A tryptophan in a loop is the most distinctive residue of this site: a broad aromatic surface with one polar N–H, followed directly by a serine, a glycine and a tyrosine. It belongs to the LytR/CpsA/Psr regulator C-terminal domain-containing protein from Micrococcus, and the binder facing it is an antibody Fv with a heavy and a light chain. No measured affinities stand behind any of this; structures and outcomes alike are computed.

Target sequence: MRGTHVTVYNATRSQGLAASYAQRLTSAGYTSVDAKNWSGYGIQSSTVLYNGSANKAAAEAVGKELGFPVMQTPNLQVNGVAVVVTG

Starting design: VH: QVQLVQSGAEVKKPGASVKVSCKASGYSFTENYYHWVRQAPGQGLEWIGKILPKSGTTHFNQKFEDRATLTVDRSTSTVYMELSSLRSEDTAVYYCAKSNFFAPDYWGQGTTVTVSS VL: DIQMTQSPSSLSASVGDRVTITCRTSGNIDDLLAWYQQKPGKAPKLLIYNANYLADAVPSRFSGSGSGTDYTLTISSLQPEDFATYYCQHEDEYTGTFGGGTKVEIK

Folding the sequences together gives this model.
Amino acid sequence: MRGTHVTVYNATRSQGLAASYAQRLTSAGYTSVDAKNWSGYGIQSSTVLYNGSANKAAAEAVGKELGFPVMQTPNLQVNGVAVVVTG
Amino acid sequence: QVQLVQSGAEVKKPGASVKVSCKASGYSFTENYYHWVRQAPGQGLEWIGKILPKSGTTHFNQKFEDRATLTVDRSTSTVYMELSSLRSEDTAVYYCAKSNFFAPDYWGQGTTVTVSS
Amino acid sequence: DIQMTQSPSSLSASVGDRVTITCRTSGNIDDLLAWYQQKPGKAPKLLIYNANYLADAVPSRFSGSGSGTDYTLTISSLQPEDFATYYCQHEDEYTGTFGGGTKVEIK
């Protein structure tokens, strides 16, 4: 479960926000975590995203770890689970 | 503000092709899917397909797969839909729509394509 | 491919009525369902995404519910501006199928 890849997207102008969340996940035992800037739109608050039923359990675990809601999306190509942080 | 501006009305003969443009503004162009949806007179909405400009990845309604082509021009932030081998049944309003993560939430004004002999 | 059956195809209602519209799917779609409103001569407007999430600037009298293969759009108290045609849509990575539509008319 914590071997699933997680990409953390920074939806803010604050440098290092995604990296700090990525470090929290790494400290919680996630072994493959990236941090990136977010250039899309349509997210109003911090959210865990997944595509496909195979990633649902991993996304729920990440959501529980971070305290974020979890939503399925067919409109983001992600490897594993994505986290979009807005603050 | 997101805006999608489509090219003007087209009149075509059966067997011809039509290429409709959809110019996006107000957001980064490459990160979100663009959908094409048509509506024949008095009929419901019919999904044609979608394209992700970042990768060029396309997906189509099987009905259109052999006749529809979706392309992008990243330098002008424009998505194109081309439909070949036109028939009278292709007479419709053609919409482009930009999807947020969950569903198409910004729609172009529509382009009327009329196919008549 | 997933088949979408929307019912009723039309209905007549009065201002203030509670209106429900259903969308049934041929297989489980895991809440990947959206609802749209379309007025004559206009592009569709997104109302609901992921079965029950309200889109930006959509009045709270609109709500979505359901799961699996059965989904419902509810208008709790119909307003004059709500007379329109409503569509459900299933979208996954490969598809974006619309239901047949429900025309809501003034009684």

Residues are numbered sequentially along each chain, not by an antibody scheme. The tryptophan is target Trp38. Around it lie the loop residues Ser39, Gly40, Tyr41 and Ile43, a second loop from Thr73 to Gln77, and the strand residues Leu49, Met71 and Gln72. In the starting model, heavy Phe101 and Phe102 of CDR-H3 cover the greasy part of this surface, while polar residues from both chains reach Asn75 and Gln72. Each trial below mutates the running best, which at first is the starting design.

## Trial 1: heavy K50D and heavy K98W

Lys50 in CDR-H2 becomes Asp, and Lys98 in CDR-H3 becomes Trp. The pair is strongly disfavored by the calculation, and the starting design stays the running best. Before the change, Lys50 only grazes target Pro74 and Asn75, and Lys98 has no lasting contact. The model cannot place either new side chain reliably. Such sparse contacts don't explain so large a drop, and the two mutations can't be separated.

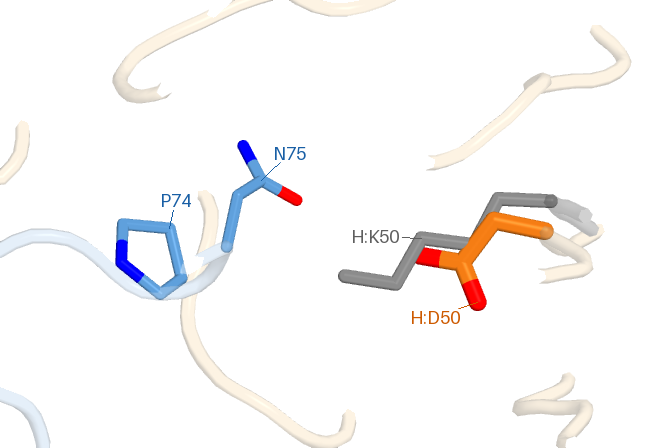
Heavy K50D near target Pro74 and Asn75, with the old side chain in gray, the new one in orange and target residues in blue. Only one of the repeated predictions is pictured each time, with dashes for its possible hydrogen bonds; the text goes by what most predictions agree on, which may be fewer bonds.

## Trial 2: heavy S99F

Ser99 in CDR-H3 becomes Phe. Predicted affinity decreases, so the mutation is dropped. Ser99 hydrogen-bonds to target Asn75 in the running best; for Phe99 there is no dependable placement. A likely reason is polarity: the phenylalanine side chain cannot form a conventional hydrogen bond to Asn75.

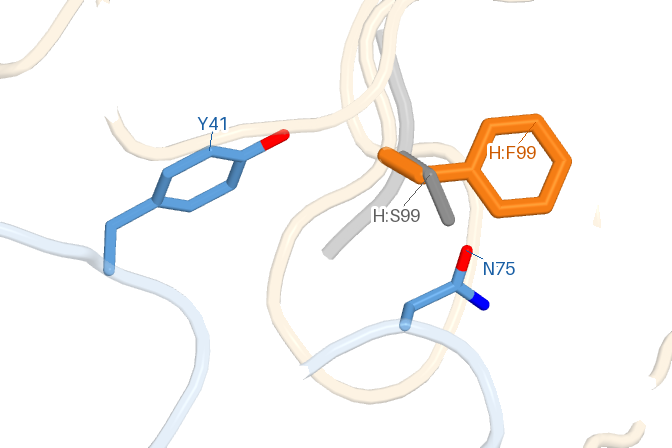
Heavy S99F, with the variant laid onto the earlier design's pose, near target Tyr41 and Asn75.

## Trial 3: heavy Y33Q and light N50I

Tyr33 in CDR-H1 becomes Gln, and light Asn50 in CDR-L2 becomes Ile. The double mutant is expected to be a much weaker binder and is not kept. Tyr33 had been packing against target Asn75, while light Asn50 packed on Met71 and hydrogen-bonded to the backbone of Gln72. Neither replacement is positioned with confidence. The pair removes an aromatic ring on one chain and a polar group on the other, which may both matter, but their shares are unknown.

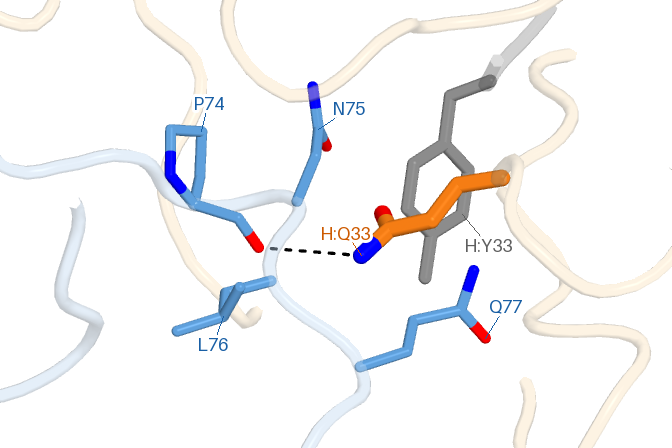
Heavy Y33Q near target Pro74, Asn75, Leu76 and Gln77.

## Trial 4: heavy N100L

Asn100 in CDR-H3 becomes Leu. Predicted affinity is essentially unchanged, and the running best remains the starting design. Asn100 packs on target Tyr41; Leu100 instead packs on Trp38 and Gly40, and its backbone hydrogen-bonds to Gln77. The backbone of heavy Phe102 also gains a hydrogen bond to Asn75. Leucine suits the greasy face of Trp38 but brings no polar group for its side chain to use, which may be why the new contacts yield no predicted gain.

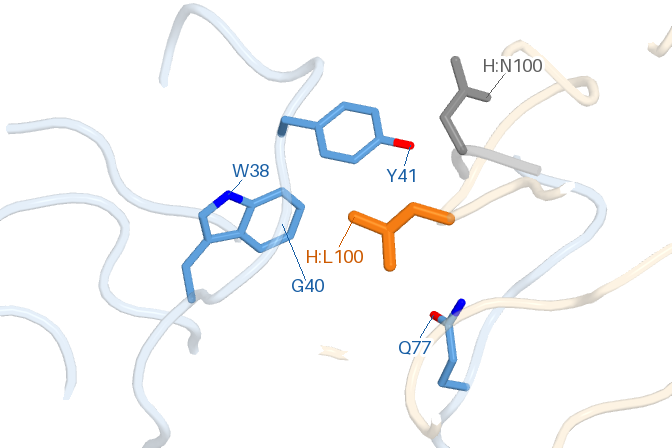
Heavy N100L, with the old binder laid onto the new pose, near target Trp38, Gly40, Tyr41 and Gln77.

## Trial 5: heavy F101N

Phe101 in CDR-H3 becomes Asn. The calculation sees about the same binding, and the mutation is not carried forward. Phe101 packs on target Trp38, Leu49, Thr73 and Leu76, and its backbone hydrogen-bonds to Thr73. With Asn101 the packing goes and the backbone bond stays. Elsewhere, light Asp30 forms a salt bridge with target Lys56. That added charge pairing may offset the lost packing, though the contacts alone don't settle it.

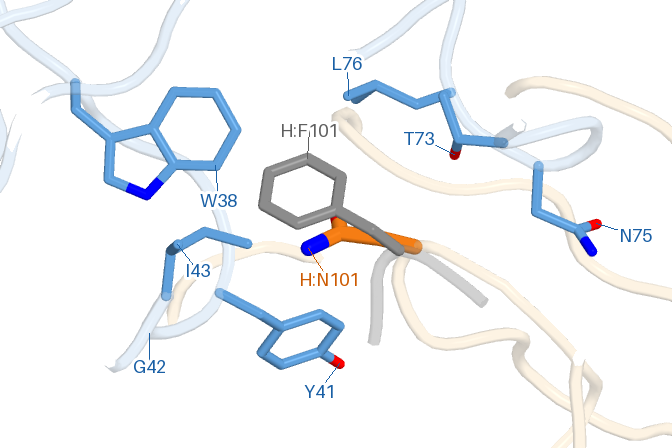
Heavy F101N among target residues including Trp38, Thr73, Asn75 and Leu76.

## Trial 6: heavy E31L and light N50Q

Glu31 in CDR-H1 becomes Leu, and light Asn50 in CDR-L2 becomes Gln. Together they are heavily disfavored by the calculation, so neither is retained. Glu31 makes only slight contact with target Ser39. Light Asn50 has the fuller role, packing on Met71 and bonding to the backbone of Gln72. Both new side chains lack a trustworthy position. Glutamine keeps the amide but is longer, so size may matter at light 50; the partner mutation leaves that open.

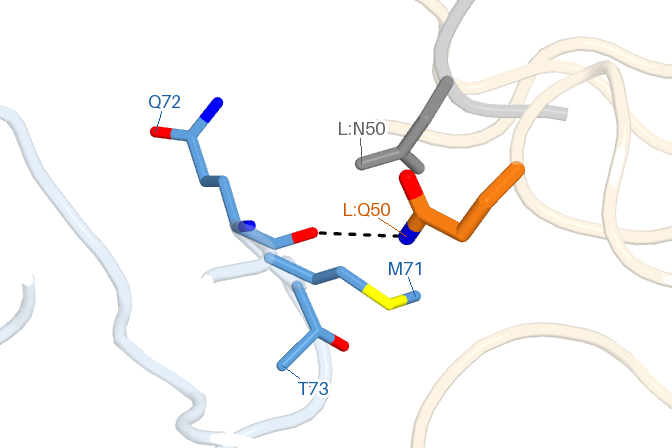
Light N50Q near target Met71, Gln72 and Thr73.

## Trial 7: heavy F102M and light Y53W

Phe102 in CDR-H3 becomes Met, and light Tyr53 in CDR-L2 becomes Trp. The combination is expected to be a weaker binder, and the running best stands. Phe102 packs on target Ile43, Leu49, Met71 and Thr73; light Tyr53 packs on Met71. The model is unsure where either replacement goes. Methionine is greasy but not aromatic, so losing the ring at 102 is one possible cause, not separable from the change at light 53.

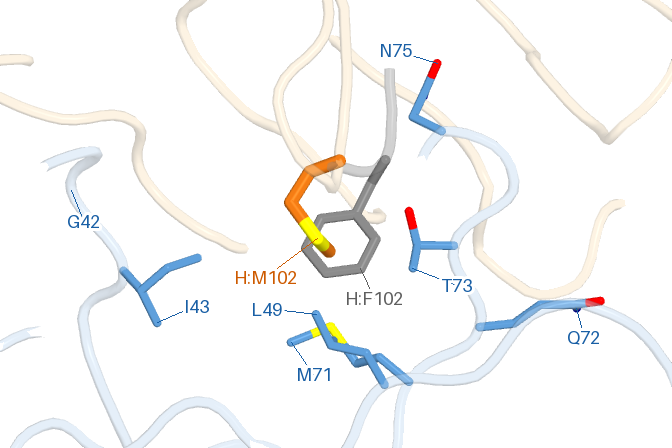
Heavy F102M among target residues including Ile43, Leu49, Met71 and Thr73.

## Trial 8: heavy N32S

Asn32 in CDR-H1 becomes Ser. Predicted affinity decreases, and Asn32 is kept. Neither the old nor the new residue has a steady contact with the target. The model even gains packing elsewhere, from heavy Tyr33 onto target Gln77 and from heavy Phe101 onto Val84. The contacts therefore don't explain the result.

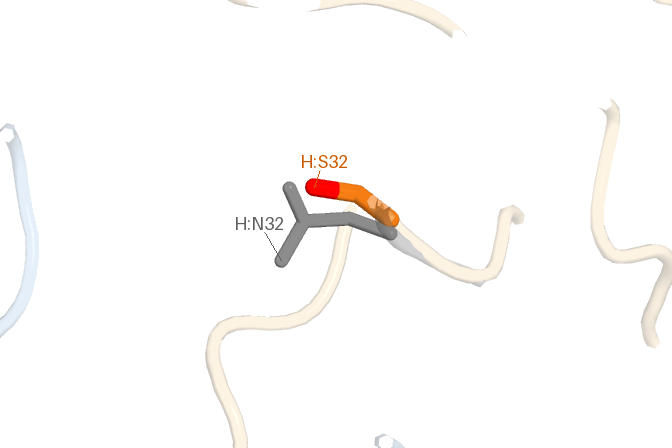
Heavy N32S, with the old binder laid onto the new pose; no target residue is close enough to be drawn.

## Trial 9: heavy F101S

Phe101 in CDR-H3 becomes Ser. The prediction barely moves, and the starting design remains the running best. As with Asn at this position, the packing on target Trp38, Leu49, Thr73 and Leu76 is gone while the backbone bond to Thr73 persists. The backbone of Ser101 also bonds to the backbone of Asn75. These backbone bonds need no particular side chain, which may help explain the tolerance.

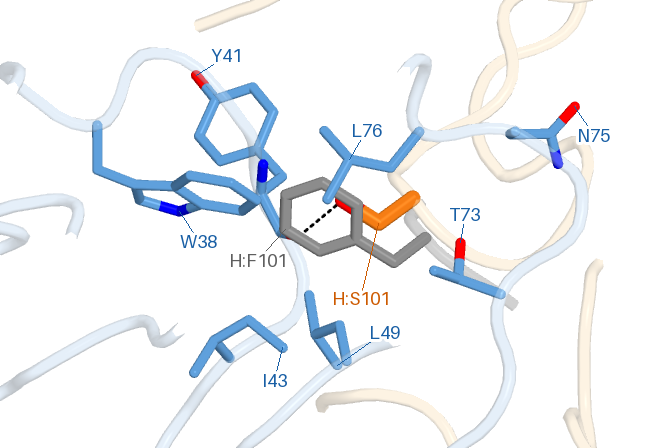
Heavy F101S among target residues including Trp38, Leu49, Thr73, Asn75 and Leu76.

## Trial 10: light Y53R

Light Tyr53 in CDR-L2 becomes Arg. This mutation is favored by the calculation and is carried forward into a new running best. Arg53 still packs on target Met71, as Tyr53 did. The new contacts appear on the heavy chain: the side chain of Lys54 bonds to the backbone of Gln77, and that of Asn100 bonds to Gln77 and to the backbone of Ser39. Arginine's long hydrocarbon stretch can plausibly cover Met71 in place of the ring; how the change relates to the distant gains is not evident.

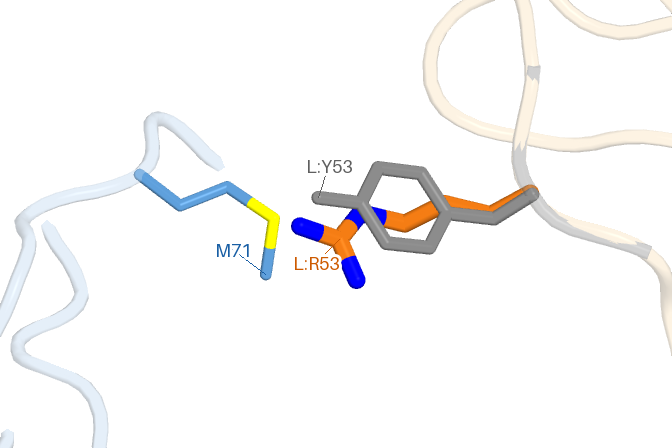
Light Y53R, with the old binder laid onto the new pose, near target Met71.

## Trial 11: heavy D105T

Asp105 in CDR-H3 becomes Thr. It is expected to be a weaker binder, so the running best keeps Asp105. The aspartate packs on target Tyr41, whereas Thr105 has no steady contact. Heavy Tyr106 now packs on Tyr41, light Asn50 packs on Met71, and the backbone of heavy Phe101 bonds to Thr73. Against that, heavy Lys50 loses its bonds to Asn75 and the backbone of Pro74, and the backbone of heavy Glu31 loses its bond to Gln77. Threonine is shorter and uncharged, which may be why it fails to replace aspartate beside Tyr41.

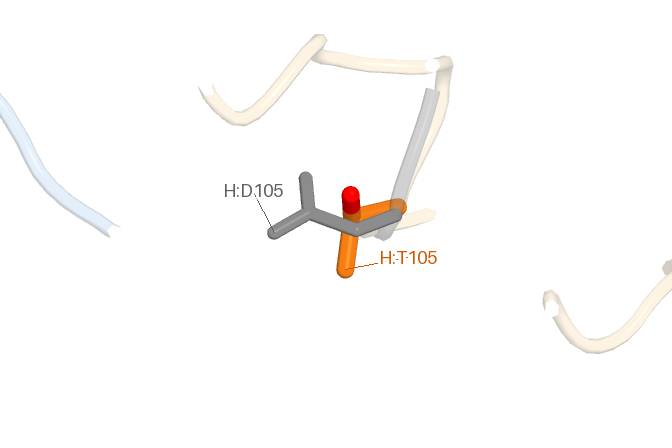
Heavy D105T, with the old binder laid onto the new pose; no target residue is close enough to be drawn.

## Trial 12: heavy A103V

Ala103 in CDR-H3 becomes Val. Predicted affinity decreases sharply, and the mutation is discarded. The backbone of Ala103 hydrogen-bonds to target Tyr41; Val103 merely brushes Asn75, and the whole pose shifts. Heavy His35 gains a bond to Asn75, and heavy Lys98 now bonds to and packs on Tyr41. Lost are the bonds from heavy Ser99 to Asn75, from heavy Lys54 to the backbone of Gln77 and from the backbone of heavy Glu31 to Gln77. Valine's extra bulk probably doesn't fit the original arrangement.

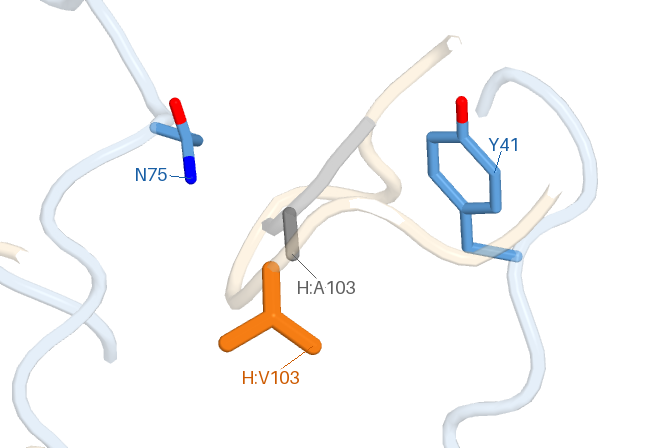
Heavy A103V near target Tyr41 and Asn75.

## Trial 13: heavy F101L and heavy F102V

Phe101 and Phe102, neighbors in CDR-H3, become Leu and Val. The double mutant is predicted to bind far less well, and both phenylalanines stay. In the running best, Phe101 packs on target Tyr9, Trp38, Leu49, Thr73, Leu76 and Gln77, and its backbone bonds to Asn75 and Gln77. Phe102 packs on Trp38, Tyr41, Ile43, Leu49, Met71 and Thr73, with a backbone bond to Asn75. Neither replacement has a settled place in the model. Two aromatic rings vanish at once, a plausible cause, but the trial cannot say which counts more.

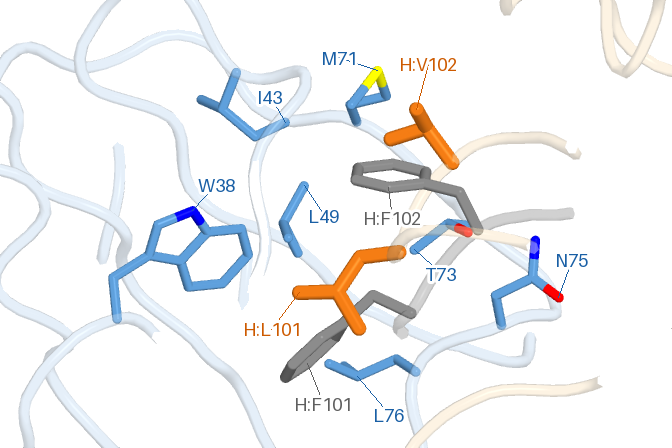
Heavy F101L and F102V among target residues including Trp38, Leu49, Met71 and Thr73.

## Trial 14: heavy N100Y

Asn100 in CDR-H3 becomes Tyr. Predicted affinity increases, and N100Y joins light Y53R in the running best. Asn100 packs on target Gly40 and bonds to Gln77 and to Ser39, including its backbone. Tyr100 packs on Trp38, Ser39 and Gly40, keeps the side-chain bonds to Ser39, and reaches Gln77 through its backbone. The backbone of heavy Phe101 trades a bond to Gln77 for one to Thr73. Tyrosine offers an aromatic ring and a polar hydroxyl together, a likely match for Trp38 beside Ser39.

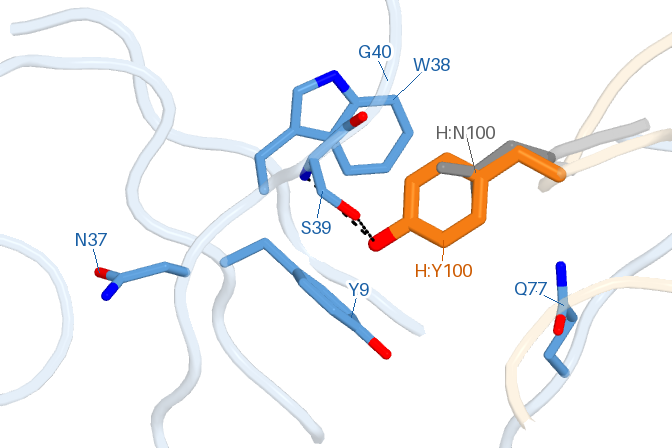
Heavy N100Y among target residues including Trp38, Ser39, Gly40 and Gln77.

## Trial 15: light I29V

Light Ile29 in CDR-L1 becomes Val. The calculation finds no real difference, and isoleucine is kept. Neither residue steadily touches the target, though heavy Lys50 loses its bond to the backbone of Pro74. Swapping one small greasy residue for a slightly smaller one away from the contacts would be expected to matter little.

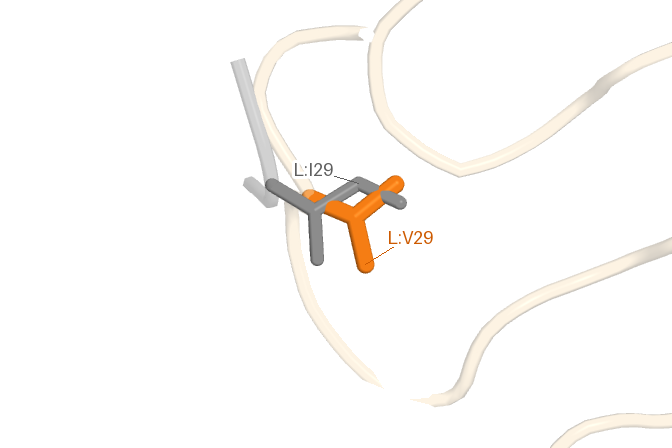
Light I29V; no target residue is close enough to be drawn.

## Trial 16: heavy Y100I and light D92E

Tyr100 in CDR-H3 becomes Ile, and light Asp92 in CDR-L3 becomes Glu. The pair is disfavored by the calculation, and Tyr100 remains. Ile100 packs on target Trp38 and Tyr41 and keeps the backbone bond to Gln77, but the side-chain bonds to Ser39 disappear. Light 92 makes only faint contact with Pro74 either way. Heavy Phe101 also loses its backbone bond to Asn75, heavy Phe102 its packing on Trp38, and light Tyr49 its packing on Tyr41. Isoleucine has no hydroxyl to bond Ser39, a probable contributor, though two mutations changed together.

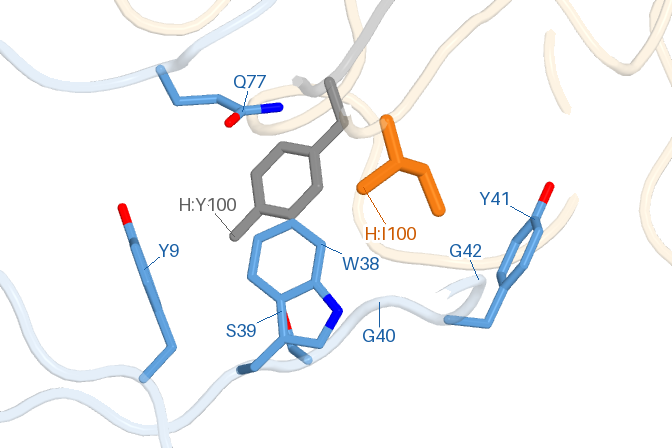
Heavy Y100I among target residues including Trp38, Ser39, Gly40, Tyr41 and Gln77.

## Trial 17: heavy Y33F and heavy L52N

Tyr33 in CDR-H1 becomes Phe, and Leu52 in CDR-H2 becomes Asn. The double mutant is expected to be a stronger binder, and both mutations enter the running best. Phe33 packs on target Asn75 and Gln77 just as Tyr33 did. Leu52 barely met Gln77, while Asn52 hydrogen-bonds to it. The backbone of heavy Thr30 gains a bond to Gln77 as those of heavy Glu31 and Tyr100 lose theirs. A polar side chain suits polar Gln77, which may help, but the gain belongs to the pair.

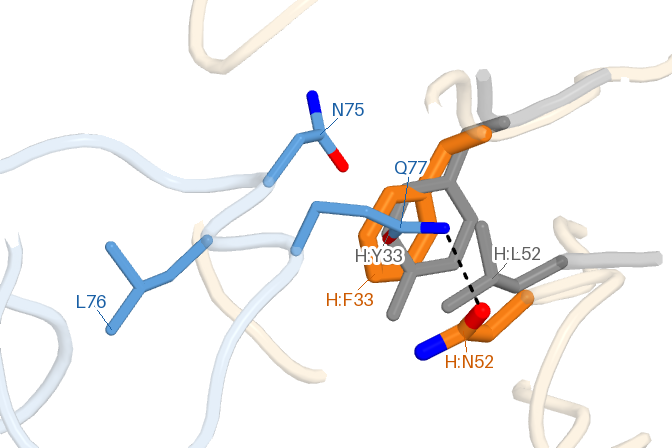
Heavy Y33F and L52N near target Asn75, Leu76 and Gln77.

## Trial 18: light D56S

Light Asp56 in CDR-L2 becomes Ser. Predicted affinity holds level, and the mutation is not adopted. Both residues pack on target Tyr41, although light Tyr49 loses its own packing there. The preserved contact at 56 suggests that a negative charge is not essential at this spot.

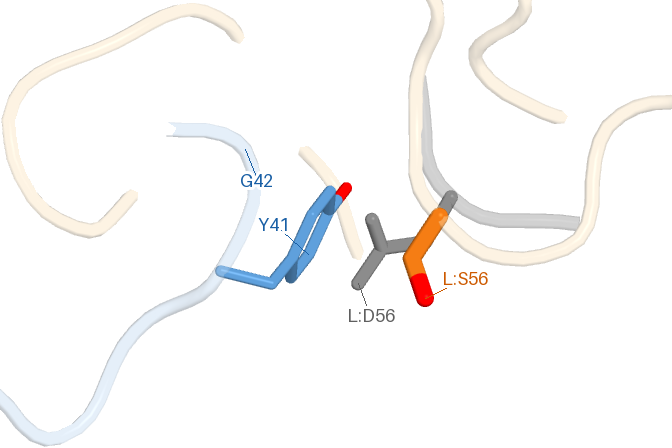
Light D56S near target Tyr41 and Gly42.

## The overall best

The overall best is the running best from trial 17: the starting design with light Y53R and heavy N100Y, Y33F and L52N. It is predicted to bind far more strongly than the start, and the model is confident of its interface.

Final design: VH: QVQLVQSGAEVKKPGASVKVSCKASGYSFTENFYHWVRQAPGQGLEWIGKINPKSGTTHFNQKFEDRATLTVDRSTSTVYMELSSLRSEDTAVYYCAKSYFFAPDYWGQGTTVTVSS VL: DIQMTQSPSSLSASVGDRVTITCRTSGNIDDLLAWYQQKPGKAPKLLIYNANRLADAVPSRFSGSGSGTDYTLTISSLQPEDFATYYCQHEDEYTGTFGGGTKVEIK

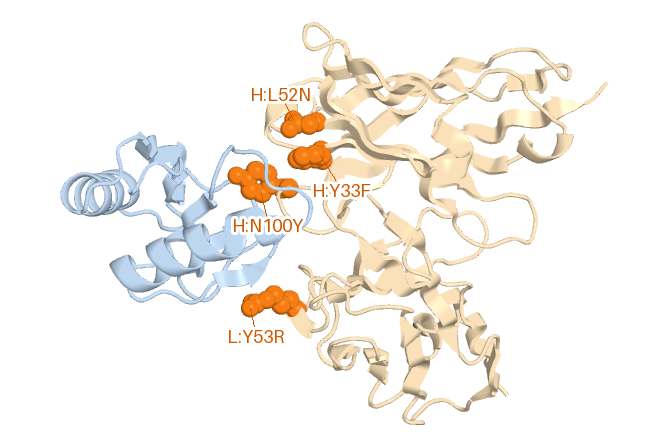
The whole final complex, with the target in pale blue, the binder in pale orange and the side chains that differ from the start as orange spheres.

## What this target wants from a binder

The predictions favor a CDR-H3 that joins aromatic surface to well-placed polar groups. At heavy 100, tyrosine serves Trp38 and Ser39 together; leucine brought no gain in the starting design, and isoleucine, tested with another change, did worse. Heavy 102 appears to want phenylalanine against Ile43, Leu49 and Met71, though both replacements there came with partners. Heavy 101 is less strict: Asn and Ser cost little in the starting design, while the Leu variant failed only alongside a change at 102.

Small residues are favored at heavy 99, where serine bonds to Asn75, and at heavy 103, where valine is too much. Aspartate is preferred over threonine at heavy 105, beside Tyr41. Around Asn75 and Gln77, an aromatic ring at heavy 33 and asparagine at heavy 52 look favorable, supported only as a pair. Lysine at heavy 50 bonds to Asn75 and the Pro74 backbone in the final model, and reversing its charge was tested only in a poor pair.

On the light chain, arginine at 53 is favored over Met71. Asparagine at 50, bonded to the Gln72 backbone, seems worth keeping, though both substitutions there were tested with heavy-chain changes. Light 29 and 56 tolerate conservative or smaller replacements. What to avoid is extra bulk at heavy 99 or 103, and giving up the side-chain bonds to Ser39 for grease alone. Heavy Asn32 is a caution: its loss is predicted to hurt, for reasons the contacts do not show.